Q: Which surface of the target does this antibody Fv cover?

A: It covers a patch of helices and loops on a ribokinase-family sugar/nucleoside kinase from Pseudomonadota, where hydrophobic side chains lie among charged, mostly acidic ones. All structures and outcomes here are computed predictions, judged at the interface, rather than measurements.

Q: The target sequence is: MTNDKYDFDKEVNITLSQAKMAILMEICTKIARFGLAPEEEHVLREIESAAESEIDFIFDPDYKSMMESIRSKLRAELDL

The starting Fv is: VH: EVQLVESGGGLVQPGGSLRLSCAASGFYLEVIRMHWVRQATGKGLEWVSGISALGFTYYPDSVKGRFTISRENAKNSLYLQMNSLRAGDTAVYYCARLPGKRKYVTEGQGVWGQGTTVTVSS VL: DIQMTQSPSTLSASVGDRVTITCRASQSISDYLAWYQQKPGKAPKLLIYKASNLLSGVPSRFSGSGSGTEFTLTISSLQPDDFATYYCKQSYDLNTFGQGTKVEIK

In silico complex, binder last:
Amino acid sequence: MTNDKYDFDKEVNITLSQAKMAILMEICTKIARFGLAPEEEHVLREIESAAESEIDFIFDPDYKSMMESIRSKLRAELDL
Amino acid sequence: EVQLVESGGGLVQPGGSLRLSCAASGFYLEVIRMHWVRQATGKGLEWVSGISALGFTYYPDSVKGRFTISRENAKNSLYLQMNSLRAGDTAVYYCARLPGKRKYVTEGQGVWGQGTTVTVSS
Amino acid sequence: DIQMTQSPSTLSASVGDRVTITCRASQSISDYLAWYQQKPGKAPKLLIYKASNLLSGVPSRFSGSGSGTEFTLTISSLQPDDFATYYCKQSYDLNTFGQGTKVEIK
């Protein structure tokens, strides 16, 4: 889809660590609880598929403690 | 140790309802895509439902509208509500982790429970 | 729904034989195909994912190949432990199992 100014179908690449992808998925889970428009759901399904294929530690029995360590580290980086 | 333990199977009449449960341990099922798979005696495997980490639910046409998958994250448990049951729904029902589209899969990511038996008979 | 068709339905073989099982998809599924082994009274066991990737702990005599619509599971030298039923499963769109292939002793 394009108009005179923009190609809306132009693809964009974003690089995130596994840790940040896991936080993104937790954000998406919170948002999904409020109900989604069909187009919003479509986009979240694509994001979930990509994250699911790339995040290794979601199967770990210590997932929640790993996430706590990840969040603690990222919070510490914000104090720069 | 990863374990999946199904329960709630039993004998039910056609048109009846039954709720299956699956207790998971060794991982947090809330961040994993989970599935129900059934197998009639002497027959093949049939996937009957899935739920994603975000809570999106999926069904084949054979059970859509009759079966509802859900989960209770606080109890690390998965459920299958089965309504309008038919003789063709008679099977062993497994709770399972399936590899899906994952790039790398480890031994524990293909875990199934022992199954629970549902019999639909007049 | 994507249909998966396995052949043969039943296969009689001897220890040491090379066994080949074929799975066909009703449309392209890329390489999103898994192979499972099931013994009577037991839950299925994952052998191969993404068409050709052998799961850790699965003997190297098992191999998988294919992409698109046609896939093959091969057992290079059949062992007594390999007499079982084998299923393919696509995960390109939802999940669909093949009907299964029973490998029996001749």

How are residues identified?

A: Numbering runs sequentially along each chain. Binder residues carry VH or VL; the rest are the target's.

Q: VH Tyr58, in CDR-H2, lies against target Arg45 and hydrogen-bonds to it. Is VH Y58L predicted to improve on the starting design?

A: No, it is a step backward. Leucine only grazes Arg45, and the lost hydrogen bond and packing probably explain the decline.

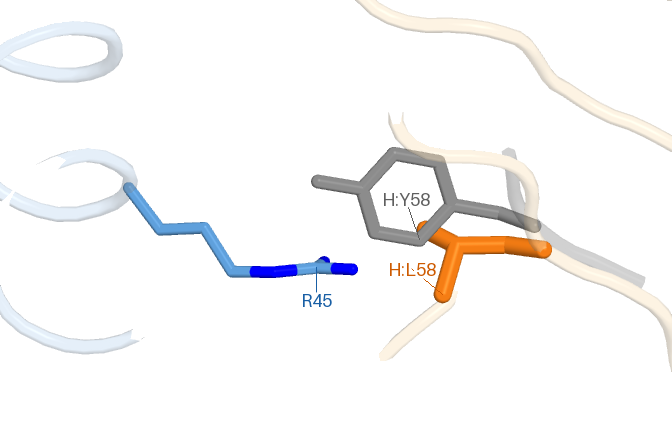
VH Y58L beside target Arg45, with the old side chain gray, the new one orange and the target blue. Throughout, dashed lines are the polar contacts of just the one model drawn; the text counts only contacts that most of the models share.

Q: VH Phe56, in CDR-H2, rests on target Leu36, Glu41, Leu44 and Arg45. Would you expect VH F56V to loosen the hold?

A: Yes, greatly: no reliable binding position is predicted. Valine is probably too short to span this patch.

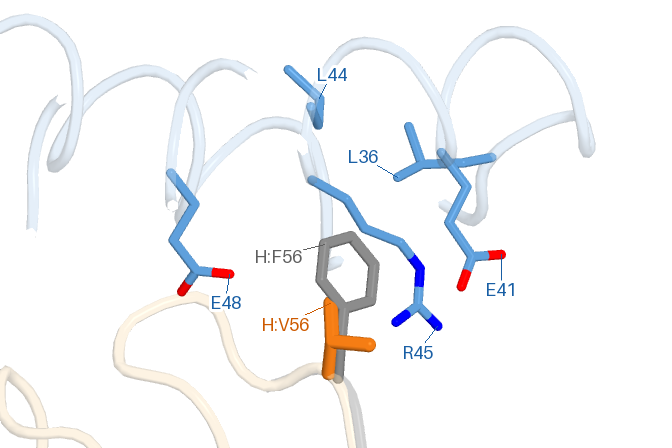
VH F56V, overlaid on the earlier pose, near target Leu36, Leu44 and Arg45.

Q: Does VH F56E with VH Y58E, replacing both rings around target Arg45, outperform the current lead?

A: No, it is predicted to underperform badly, with no dependable pose. Glutamates could attract Arg45, but presumably cannot replace the aromatic packing.

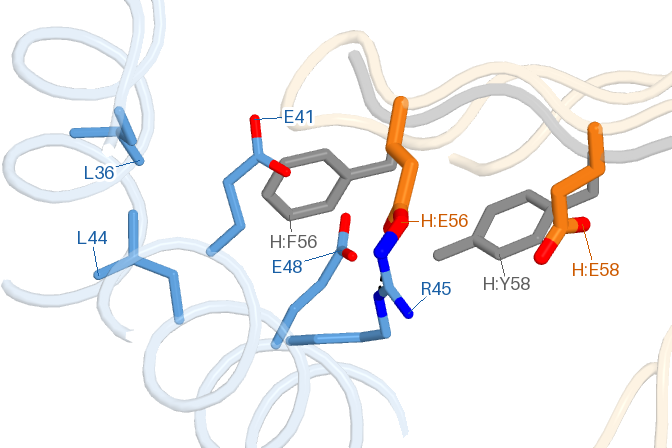
VH F56E and VH Y58E near target Leu36, Glu41 and Arg45.

Q: VH Val31 touches target Ile58 and Tyr63, while the VH Ala53 backbone bonds to Glu48. VH Arg102, in CDR-H3, touches Phe59 and hydrogen-bonds to the Glu52 and Ile55 backbones. Is combining VH V31W, A53K and R102V an improvement?

A: No, it is a large predicted step backward, leaving the docking uncertain. Added bulk or lost hydrogen bonds could be responsible.

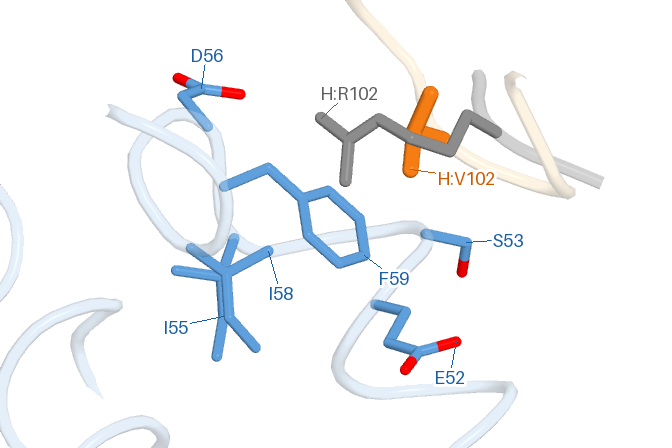
VH R102V near target Glu52, Ile55 and Phe59.

Q: VH Tyr28, in CDR-H1, leans on target Tyr63 and Lys64; VL Tyr32 has no steady contact. Would you expect VH Y28N with VL Y32D to loosen the hold?

A: Yes, sharply, and no convincing complex is predicted. Lost ring packing is a plausible cause, though this mutant cannot separate the changes.

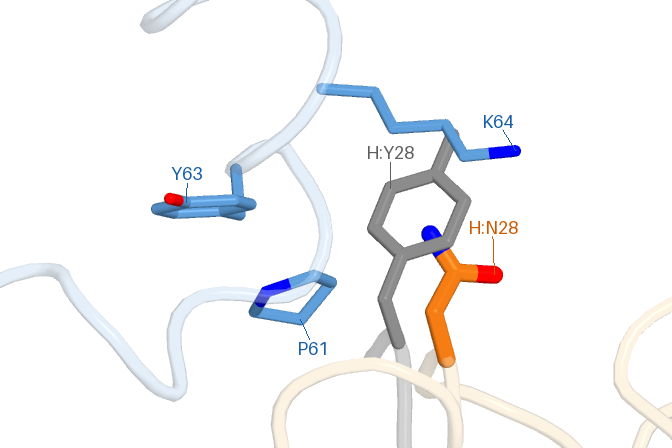
VH Y28N near target Pro61, Tyr63 and Lys64.

Q: VH Gln109, like VH Arg102, touches target Phe59, and VH Ala53 bonds to Glu48. Does the VH A53R, R102Q and Q109D mutant outperform the current lead?

A: No, it is predicted to underperform. The new arginine reaches Ile58 and Tyr63, but CDR-H1 loses packing on both. Glutamine keeps Phe59 without the backbone bonds, and aspartate disengages. The losses apparently outweigh the gains.

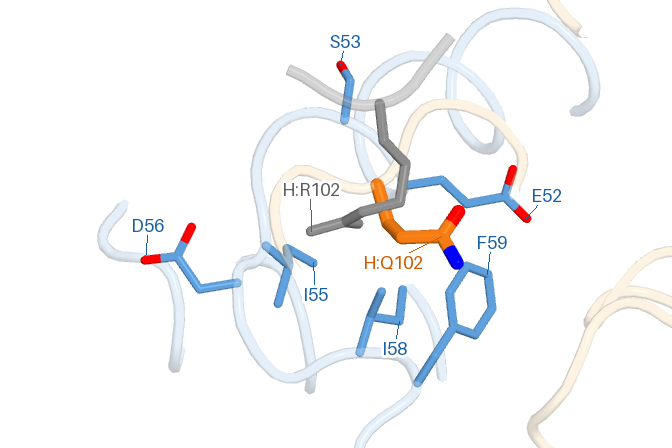
VH R102Q near target Glu52, Ile55 and Phe59.

Q: VH R102L and Q109H alter those same neighbors of Phe59, and VL D93N alters a residue without steady contact. Are they together an improvement?

A: No, the prediction is a major setback, with no settled pose. Leucine's inability to make arginine's hydrogen bonds may contribute.

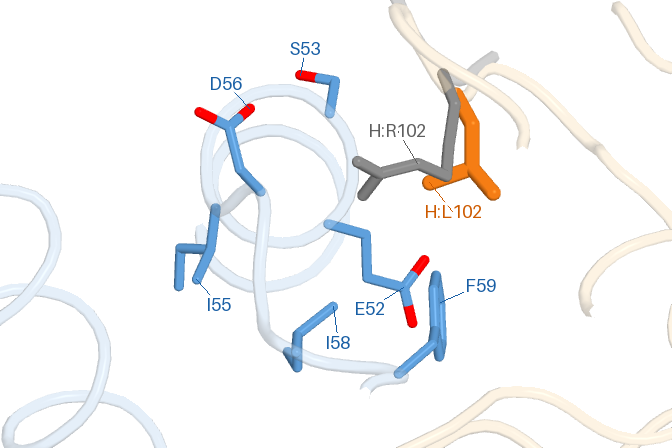
VH R102L near target Glu52, Ile55 and Phe59.

Q: VH Gly100, in CDR-H3, has no lasting target contact. Would you expect VH G100H to loosen the hold?

A: No, it tightens the predicted hold, and this mutant becomes the current lead. Histidine settles against target Glu52 and Ser53, probably supplying packing that glycine cannot.

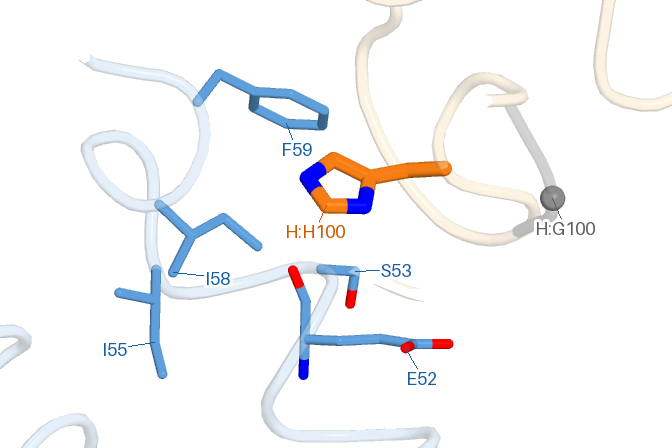
VH G100H near target Glu52 and Ser53.

Q: VH Arg33, in CDR-H1, forms salt bridges with target Glu48 and Glu52, and VH Arg102 now touches Ser49. Does VH R33H with VH R102S outperform the current lead?

A: No, predicted binding falls far short, without a trustworthy pose. Removing two positive charges likely suits this acidic surface poorly.

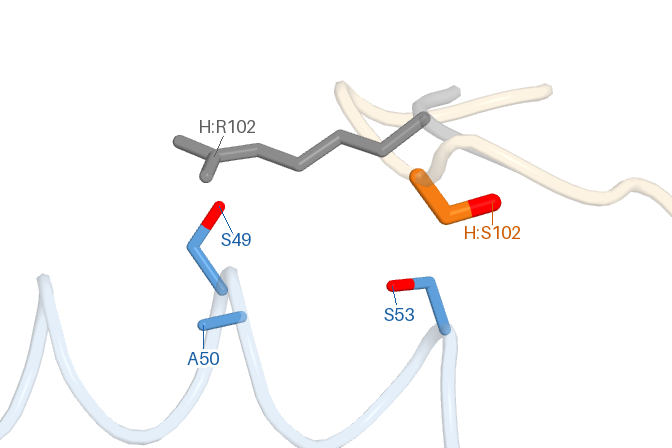
VH R102S, overlaid on the earlier pose, near target Ser49, Ala50 and Ser53.

Q: VH Leu54, in CDR-H2, nestles among target Cys28, Thr29, Leu44 and Glu48. Is VH L54R predicted to be an improvement?

A: No, it is a long step backward, and the Fv cannot be placed reliably. This largely nonpolar site probably resists burying a charge, despite nearby Glu48.

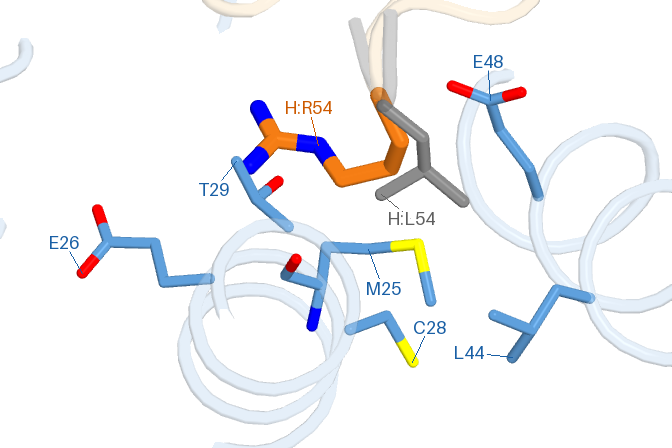
VH L54R, overlaid on the earlier pose, near target Cys28, Thr29 and Leu44.

Q: Would you expect VH Y28N alone, removing the ring against target Tyr63 and Lys64, to loosen the hold?

A: Yes, severely, with no credible pose predicted. This change is damaging without the VL one, suggesting that the ring's packing matters.

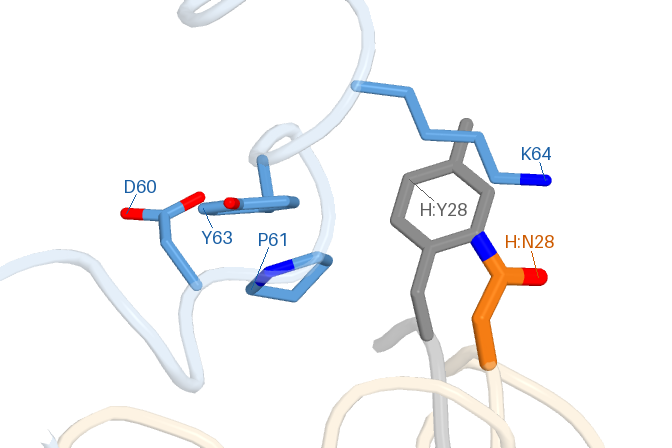
VH Y28N near target Asp60, Pro61, Tyr63 and Lys64.

Q: VH Tyr58 still bonds to target Arg45, while VH Pro99 lacks steady contact. Does VH Y58D with VH P99T outperform the current lead?

A: Yes, it is predicted to, and both changes are kept. Aspartate forms a salt bridge with Arg45, which leucine could not, and threonine meets Phe59 as VH Gln109 withdraws. Either change could supply the gain.

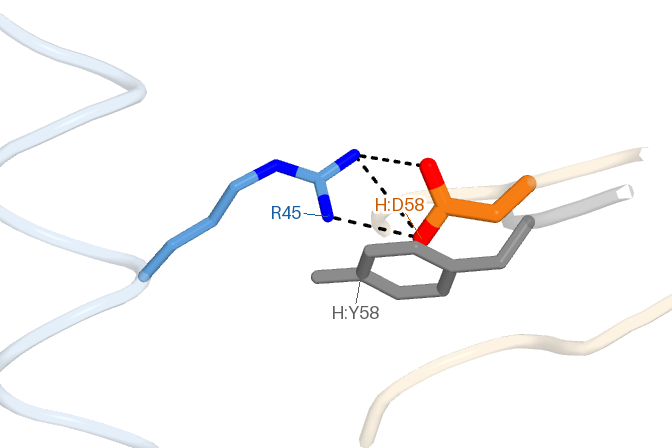
VH Y58D beside target Arg45.

Q: VH Gly26 grazes target Phe59 and Pro61, VH Leu54 sits between Met25 and Leu44, and VL Ile29 has no steady contact. Are VH G26S, VH L54F and VL I29V together an improvement?

A: Yes, a predicted improvement, and all three carry forward. Phenylalanine touches the same residues as leucine, perhaps filling the site better, while serine only skims the target and valine stays clear. Hydrogen bonds to Glu48 are lost, but VH Arg33 gains one to Ser49 and VH Lys101 one to the Asp56 backbone. No single change can be credited.

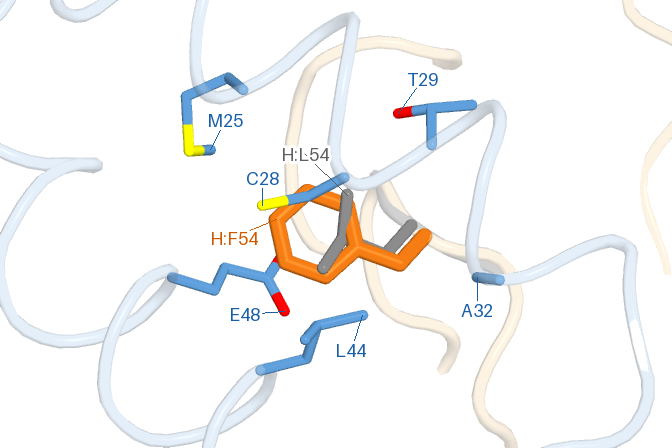
VH L54F near target Met25, Cys28, Thr29 and Leu44.

Q: VH Ala53 bonds to target Glu48 through its backbone, and VH Gln109 now just brushes Phe59. Would you expect VH A53R with VH Q109R to loosen the hold?

A: No, the predicted hold is about unchanged, so the current lead stays. VH Arg53 adds contacts with Met25 and Thr29, while VH Arg109 finds no partner. VH Arg33 loses its Glu48 salt bridge, possibly cancelling the gain.

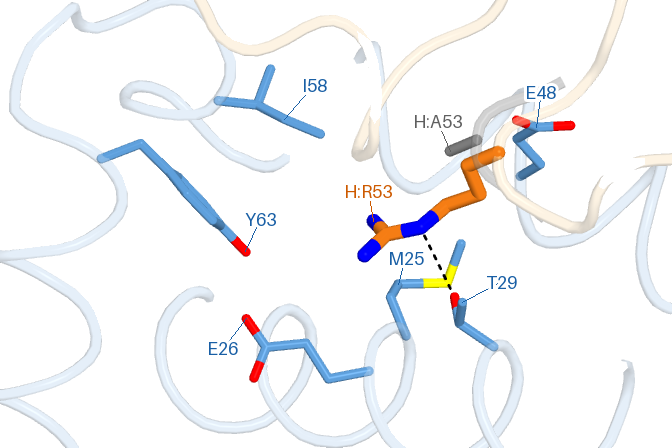
VH A53R near target Met25, Thr29 and Glu48.

Q: VH Ile32 touches target Phe59, and VH Asp58 pairs with Arg45. Does VH I32F with VH D58G outperform the current lead?

A: No, it is predicted to underperform by far. Phenylalanine adds Ile58, but glycine abandons Arg45, and VH Phe27, Lys101 and Arg102 lose contacts. The missing salt bridge and the extra bulk may both hurt.

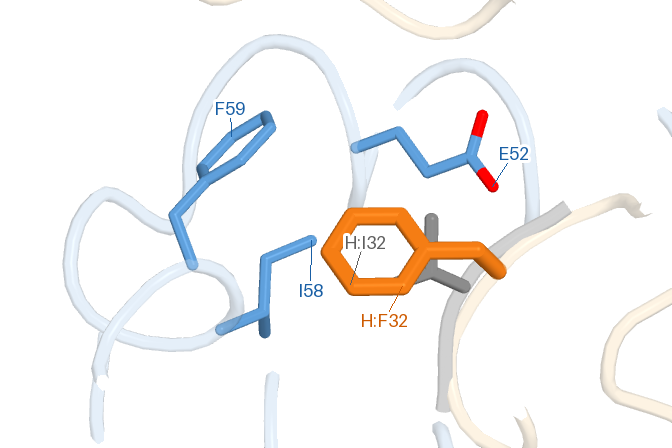
VH I32F near target Glu52, Ile58 and Phe59.

Q: VH Tyr28 covers target Tyr63 and Lys64, and VH Phe54 occupies the site around Cys28. Is VH Y28T with VH F54A an improvement?

A: No, it is a large predicted step backward. Threonine scarcely reaches its neighbors, and alanine makes only a backbone bond to Glu48. New hydrogen bonds elsewhere seem unable to replace two rings.

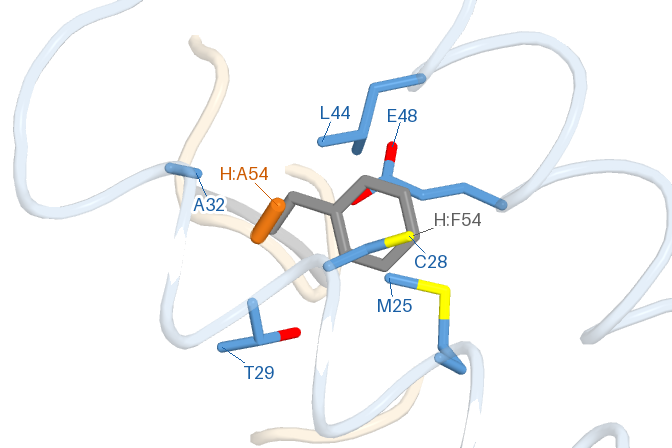
VH F54A near target Met25, Cys28 and Leu44.

Q: Would you expect VH A53R alone, where alanine's backbone bonds to target Glu48, to loosen the hold?

A: No, the modelled hold is much the same, and the change is not kept. Arginine again gains Met25 and Thr29 while VH Arg33 loses its Glu48 bridge, suggesting an even trade.

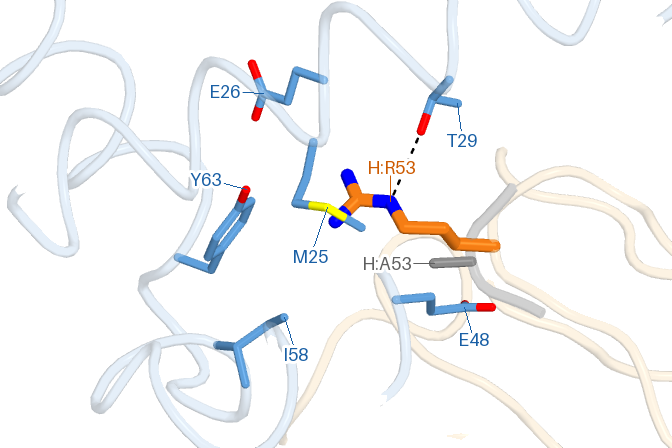
VH A53R near target Met25, Thr29 and Glu48.

Q: VH Phe27 touches target Phe59, and VH Tyr28 touches Tyr63 and Lys64. VH Arg102 now bonds to Ser53 and pairs with Glu54. Does the VH F27L, Y28W and R102H mutant outperform the current lead?

A: No, it is predicted to underperform. Leucine keeps Phe59, and tryptophan trades Tyr63 for a bond to the Pro61 backbone. Histidine loses contact and VH Arg33 loses its Glu48 bridge, so weaker charge pairing may be the cause.

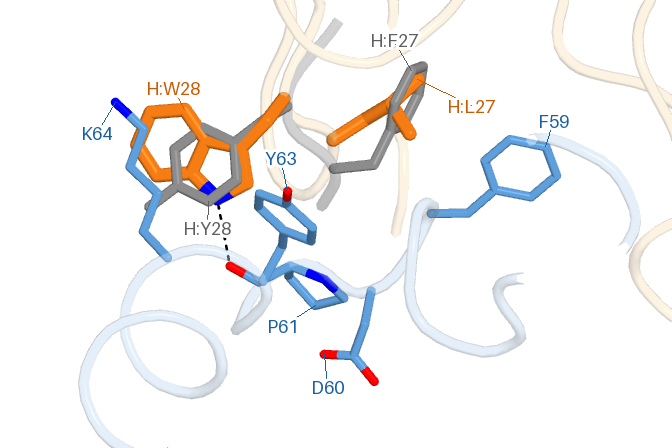
VH Y28W and VH F27L near target Phe59, Pro61, Tyr63 and Lys64.

Q: Which design is best overall?

A: The one with VH G26S, L54F, Y58D, P99T and G100H plus VL I29V. It is predicted to bind far better than the start, with a confidently modelled interface.

Its sequence is: VH: EVQLVESGGGLVQPGGSLRLSCAASSFYLEVIRMHWVRQATGKGLEWVSGISAFGFTDYPDSVKGRFTISRENAKNSLYLQMNSLRAGDTAVYYCARLTHKRKYVTEGQGVWGQGTTVTVSS VL: DIQMTQSPSTLSASVGDRVTITCRASQSVSDYLAWYQQKPGKAPKLLIYKASNLLSGVPSRFSGSGSGTEFTLTISSLQPDDFATYYCKQSYDLNTFGQGTKVEIK

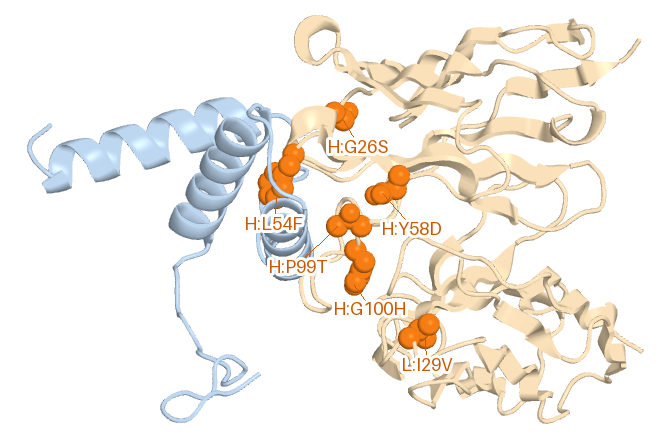
The final complex, with the target pale blue, the binder pale orange and side chains that differ from the start as orange spheres.

Q: What does this target want from a binder?

A: The predictions favor an interface carried by VH, with large packing residues at three sites: VH Tyr28 against target Tyr63 and Lys64, VH Phe54 or Leu54 around Cys28 and Leu44, and VH Phe56 beside Leu36. Histidine at VH 100 adds useful packing.

They also appear to favor matched charges, with VH Arg33 and Arg102 facing target glutamates and VH Asp58 facing Arg45, although that evidence comes from combined changes.

They argue against shrinking the rings, putting arginine at VH 54, or leaving Arg45 without a polar partner. Extra contacts that cost existing ones, as with VH A53R, bring no predicted gain.